Client: A phenylalanine sits in a loop among the many acidic residues of this site. The target is a bacterial DUF4160 domain-containing protein, and the design is an 88-residue minibinder.

Target sequence: MPTISMFYGIIISMFFEIREKHHLPHIHVRYQGYRASISIDDAALLAGELPPKQLRMVQVWVDLHREELLADWELAKEGVELFRIDPLK

Starting binder: QYSEAEIQARLEILKRQLEALFRKHNMPRLARRFLRRFQRIVDGEDEEEEEEEEGLSPGERRIVRIANLLLRVARRYIRRFRRQQQQQ

The predicted pose of the binder on its target:
Amino acid sequence: MPTISMFYGIIISMFFEIREKHHLPHIHVRYQGYRASISIDDAALLAGELPPKQLRMVQVWVDLHREELLADWELAKEGVELFRIDPLK
Amino acid sequence: QYSEAEIQARLEILKRQLEALFRKHNMPRLARRFLRRFQRIVDGEDEEEEEEEEGLSPGERRIVRIANLLLRVARRYIRRFRRQQQQQ
Repeated sequence: MPTISMFYGIIISMFFEIREKHHLPHIHVRYQGYRASISIDDAALLAGELPPKQLRMVQVWVDLHREELLADWELAKEGVELFRIDPLK
Repeated sequence: QYSEAEIQARLEILKRQLEALFRKHNMPRLARRFLRRFQRIVDGEDEEEEEEEEGLSPGERRIVRIANLLLRVARRYIRRFRRQQQQQ
């Protein structure tokens, strides 16, 4: 799974799978054994869980970078290499 | 926050992604149009309007929408870089 950003021990990945249950634009998040899927459009938790602090950090990061994330999502659907997105500062 | 080298590298990646997108779909006329607009963004001559979808097939419109997203990302990088330059 391509990693597109990493900050404060949080790893953000994106890939498009035809057989995935949800086709909404989303990211995959990992933190210390936690796993979550988060909507790009509204930063909603779609699946899994994260501790509250890390969830809020990811949601802020999504809001700041939504346009870049949507561009990467479209590239993923086309099988084109994704670009890296700046970490949360 | 961005070095000049970092911005140029990010822009080069976006350019290659734009090229790959249109190459995959065999749209060389649209590719030339978007690469010209991309260069104008890099050169600071950007008009901030997206390329028109008028007269395009549904398949072409889908690809143009993606290409316009890539141009918006390029504009974001250029605007951030210029703000940095003005603060120095």

Consultant: That is target F83, and the binder meets the site mainly through helices 1 and 3. The structures and binding effects, however plausible, are computed and not measured.

Client: The first trial is Y77S. Binder Y77, in helix 3, hydrogen-bonds to target E68. Evaluate the effect on affinity.

Consultant: Predicted affinity decreases, so the starting design remains the incumbent, our best so far. Serine makes no lasting contact, probably because it is too short. Binder R10 also trades its salt bridge to target D86 for one to target E68.

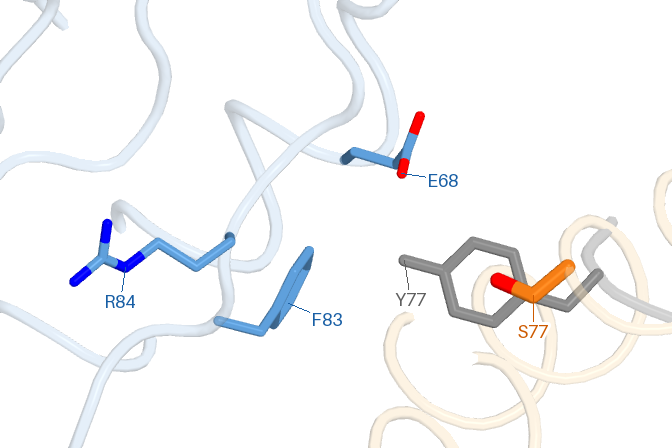
Y77S near target E68, F83 and R84, with the old side chain gray, the new one orange and target residues blue. Each close-up shows one of several predicted models, with close polar atoms joined by dashes; the text follows the consensus of the predictions, so the two can differ.

Client: Binder E53 lies in a loop, with no stable target contact. Is E53L likely to make the binder stickier?

Consultant: No, binding is predicted to be about unchanged, and E53 stays. Leucine finds no partner on the target either.

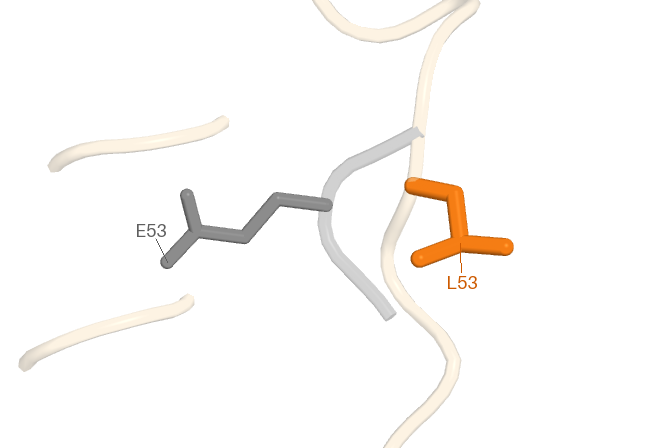
E53L, with no target residue near enough to draw.

Client: Back to binder Y77 and its hydrogen bond to target E68. Say what Y77E does to the interaction.

Consultant: It greatly loosens the modelled interaction. The bond is gone and a negative charge now sits near target E68, so repulsion probably adds to the loss.

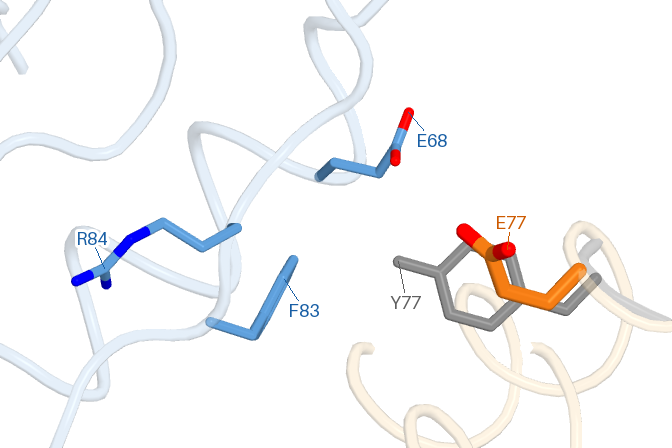
Y77E with target E68, F83 and R84.

Client: Binder R10, in helix 1, forms a salt bridge with target D86. Give me a call on R10K: keep, cut, or indifferent?

Consultant: Keep; predicted binding improves, and this becomes the incumbent. Lysine retains the bridge. Binder K24 and Y77 gain packing against target E78 and E68 respectively, while binder Q17 loses touch with target V80. The shorter cation may let the helices settle better.

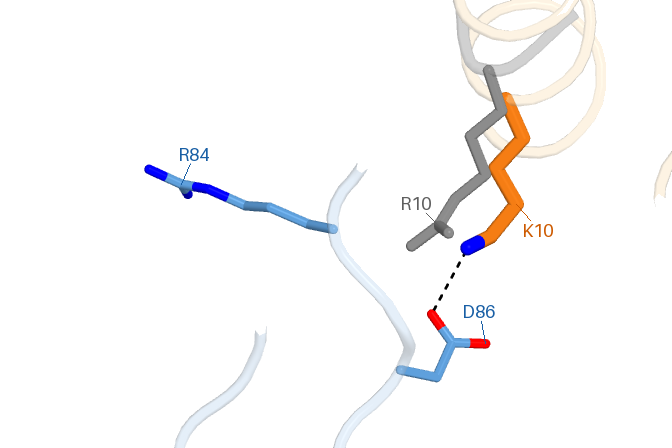
R10K with target R84 and D86.

Client: Evaluate the effect on affinity of K10D, which replaces that lysine bridging to target D86.

Consultant: Computed affinity decreases sharply, so K10 stays. Aspartate holds no target contact, and binder Y2 loses its hold on target D86 too. Since arginine and lysine both bridge, this position appears to need positive charge.

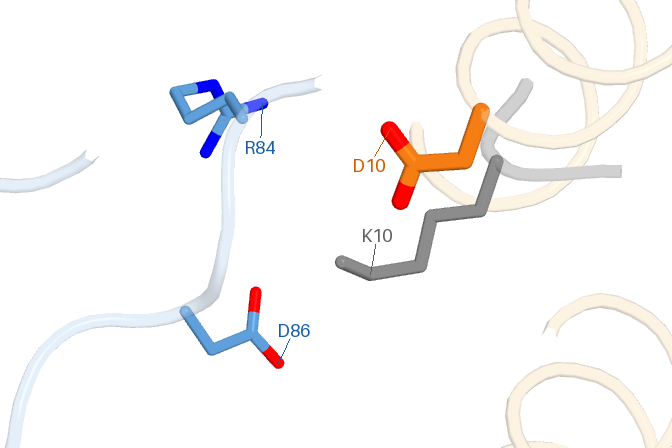
K10D with target R84 and D86.

Client: Binder L21, in helix 1, rests against target E78. Is L21Y likely to make the binder stickier?

Consultant: No, it is expected to be much less sticky. Tyrosine still meets target E78, but binder L70 parts from target L75, and binder Q17 loses a hydrogen bond to the backbone of target L82. The bulky ring may wedge the surfaces apart.

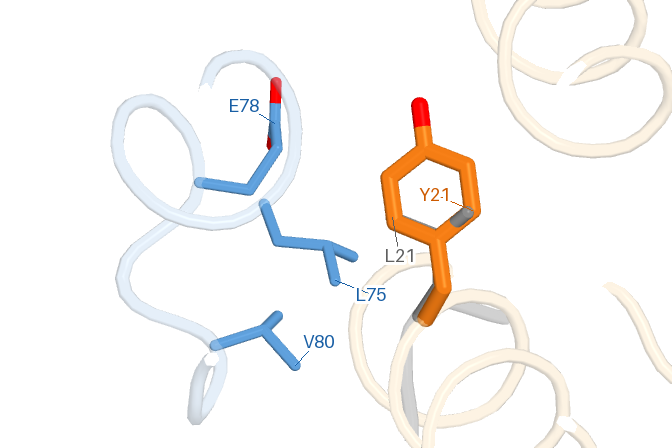
L21Y with target L75, E78 and V80.

Client: In the incumbent, R76 of helix 3 bridges to target E67 and hydrogen-bonds to the backbone of target L64. Say what R76Q does.

Consultant: Nothing notable; the predicted interaction holds, and R76 stays. Glutamine hydrogen-bonds to target E67, which suggests a neutral polar contact can serve here.

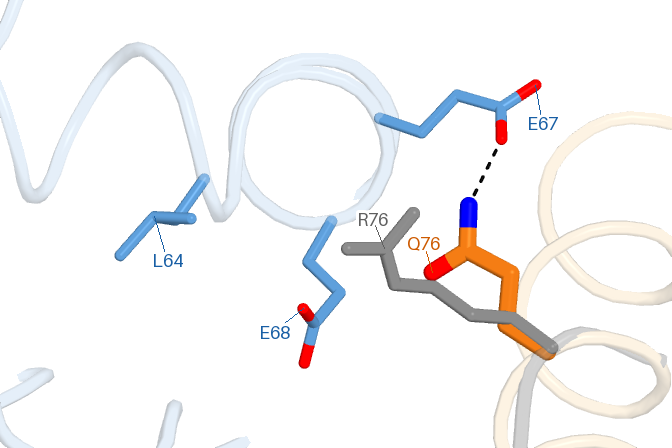
R76Q with target L64, E67 and E68.

Client: Binder Y77 now both leans on target E68 and hydrogen-bonds to it. Your call on Y77F: keep, cut, or indifferent?

Consultant: Cut; modelled binding worsens. The ring still lies against target E68, but the hydrogen bond disappears. Phenylalanine lacks only the hydroxyl, so that group likely contributes.

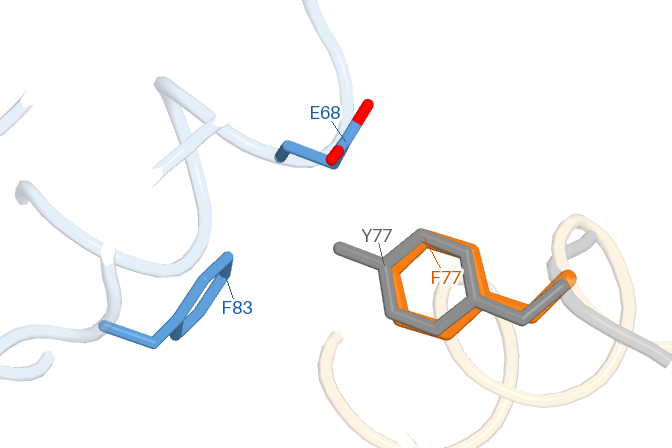
Y77F with target E68 and F83.

Client: Binder I66, in helix 3, nestles against target E74 and E78. Evaluate the effect of I66V.

Consultant: No discernible effect on predicted affinity, so I66 stays. Valine touches target E74 but no longer E78, while binder K24 picks up target G79. A slightly smaller branched hydrophobe seems adequate.

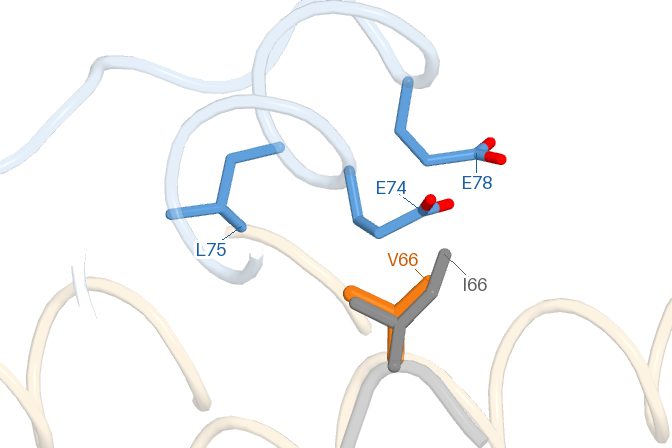
I66V with target E74, L75 and E78.

Client: Binder K24, in helix 1, lies against target E78. Is K24L likely to make the binder stickier?

Consultant: No, it is predicted to be about as sticky, and the incumbent stands. Leucine makes the same contact, suggesting that lysine's hydrocarbon stretch matters more here than its charge.

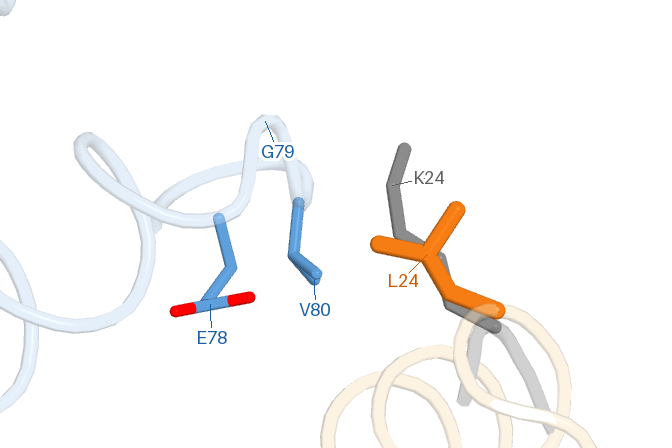
K24L with target E78, G79 and V80.

Client: Binder Q1, in the opening loop, only grazes target K89. Say what Q1H does to the interaction.

Consultant: Nothing of note in the predictions, so Q1 stays. Histidine makes no persistent contact, and there was probably little to lose.

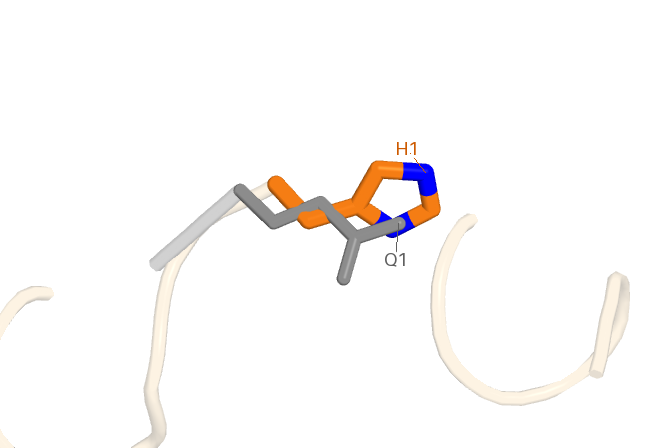
Q1H, with no target residue close enough to show.

Client: Binder L69, in helix 3, sits against target A71. Keep, cut, or indifferent on L69F?

Consultant: Cut; computed binding worsens greatly. Phenylalanine touches both target A71 and E74, so the contacts alone don't explain it. The ring may be too bulky for a close approach to alanine.

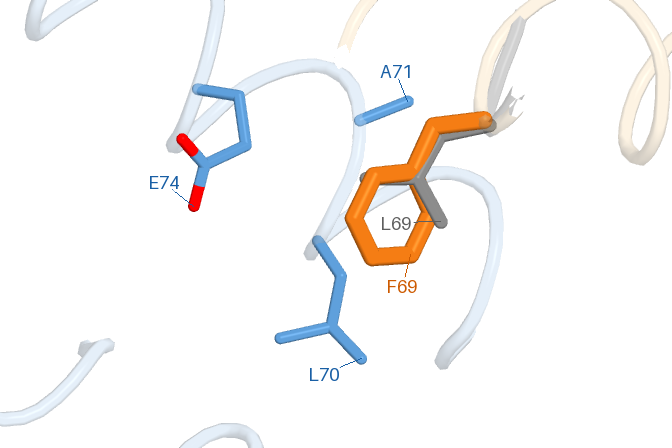
L69F with target L70, A71 and E74.

Client: Binder Y2, in the opening loop, packs against target D86 and hydrogen-bonds to it. Evaluate the effect of Y2W.

Consultant: Predicted affinity increases, and the incumbent is now R10K/Y2W. Tryptophan, whose ring NH can donate to a carboxylate, keeps a hydrogen bond to target D86 but loses the packing. The contacts leave the gain unexplained.

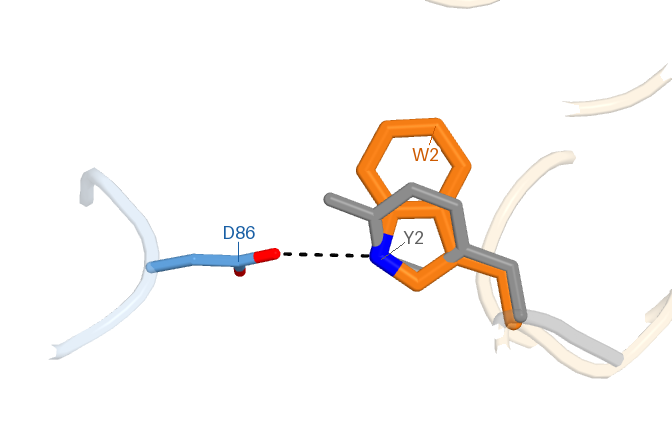
Y2W with target D86.

Client: Binder R62, in helix 3, makes a salt bridge with target E78. Is R62E likely to make the binder stickier?

Consultant: No, expected binding is about the same, and R62 stays. Glutamate loses the bridge and sits near the like charge of target E74. However, binder R65 gains a bridge to that same residue, which may compensate.

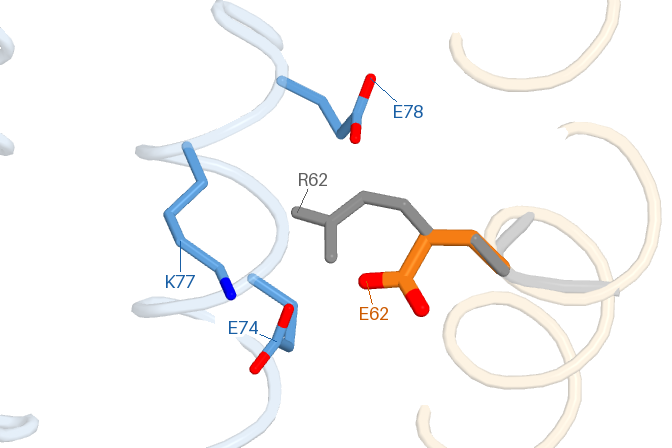
R62E with target E74, K77 and E78.

Client: Return to binder I66, packed against target E74 and E78. Say what I66D does.

Consultant: It loosens the predicted interaction drastically. The variant cannot be placed reliably on the target, so its contacts are unknown. With valine tolerated, the likely trouble is swapping a hydrophobe for an acid beside two glutamates.

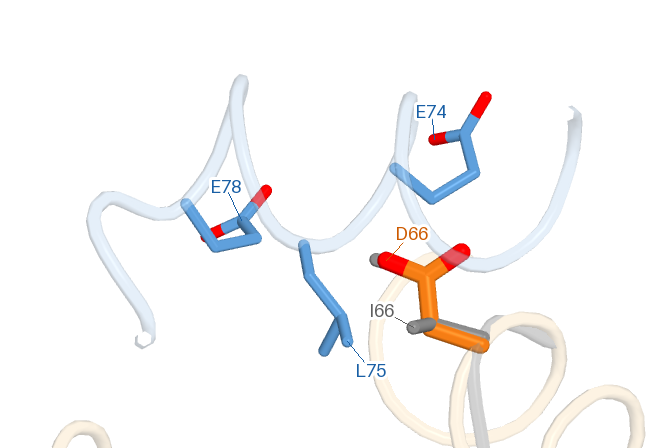
I66D laid onto the earlier design's pose, with target E74, L75 and E78.

Client: Give me a call on Y77L, which replaces the binder tyrosine that packs and hydrogen-bonds with target E68.

Consultant: Cut; modelled binding is far worse. Leucine makes no stable contact, and binder R72 loses its packing against target E67. Hydrophobicity alone seems no substitute for ring and hydroxyl.

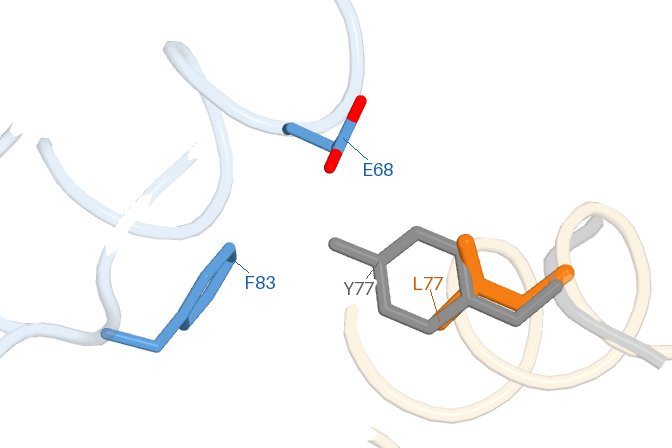
Y77L with target E68 and F83.

Client: Evaluate L21Y on the incumbent that now carries W2. Binder L21 still rests against target E78.

Consultant: Predicted affinity again decreases sharply. Tyrosine keeps that contact, but this time binder R72 and V73 lose packing against target E67 and F83 respectively. Both trials suggest that bulk here disturbs the fit elsewhere.

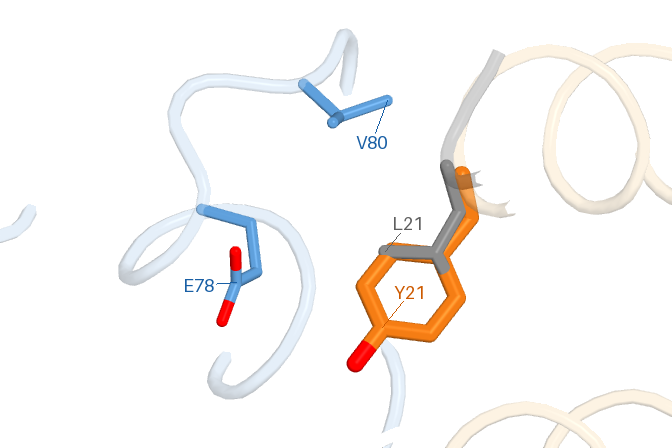
L21Y with target E78 and V80.

Client: Binder V73, in helix 3, tucks against target E68 and F83. Is V73H likely to make the binder stickier?

Consultant: No, it is predicted to be far less sticky. No dependable bound arrangement emerges, so I can only infer that histidine is too large or too polar for the space beside target F83.

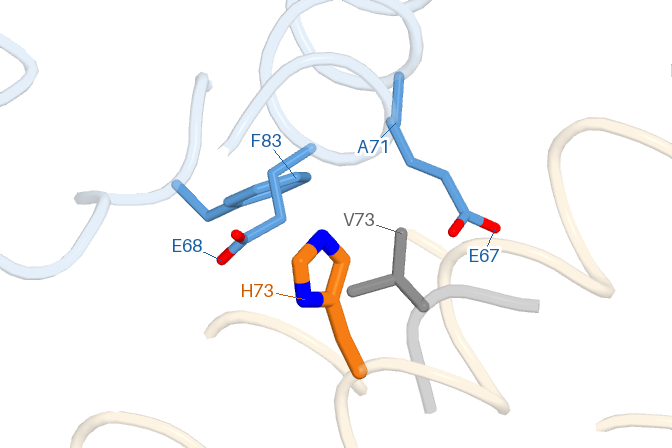
V73H with target E67, E68, A71 and F83.

Client: Which design comes out best overall?

Consultant: R10K/Y2W, which has a confidently modelled interface and is predicted to bind far better than the start.

Final binder: QWSEAEIQAKLEILKRQLEALFRKHNMPRLARRFLRRFQRIVDGEDEEEEEEEEGLSPGERRIVRIANLLLRVARRYIRRFRRQQQQQ

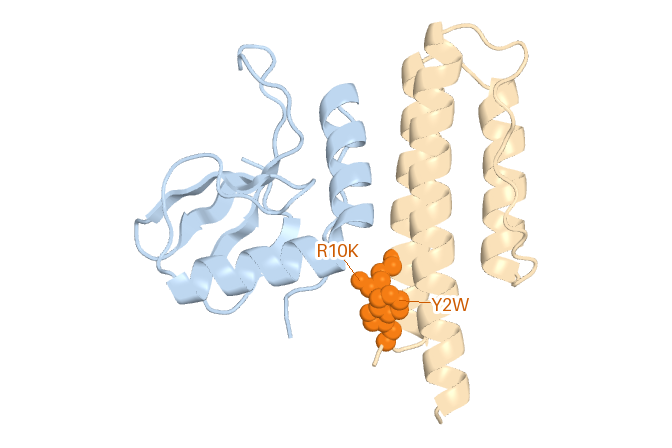
The final complex, with the target pale blue, the binder pale orange and the R10K/Y2W side chains as orange spheres.

Client: So what does this target want from a binder?

Consultant: The predictions favor compact hydrophobic side chains in the middle, with polar partners for the target's acids. Target D86 is best served by a cation at binder position 10, lysine over arginine, and by tryptophan over tyrosine at position 2. Target E68 prefers tyrosine at binder position 77 to every replacement tried.

In the middle, they favor binder L21, L69 and V73, with isoleucine or valine at 66. Binder L14 and Q17 cover target F83, binder L70 meets target L75, and binder H25 hydrogen-bonds to target E78, though no trial tests those positions. Binder positions 1, 24, 53, 62 and 76 each tolerate the one edit tried, so not every salt bridge appears essential.

The predictions argue against acids at binder positions 10, 66 and 77, and against bulky rings at 21, 69 and 73.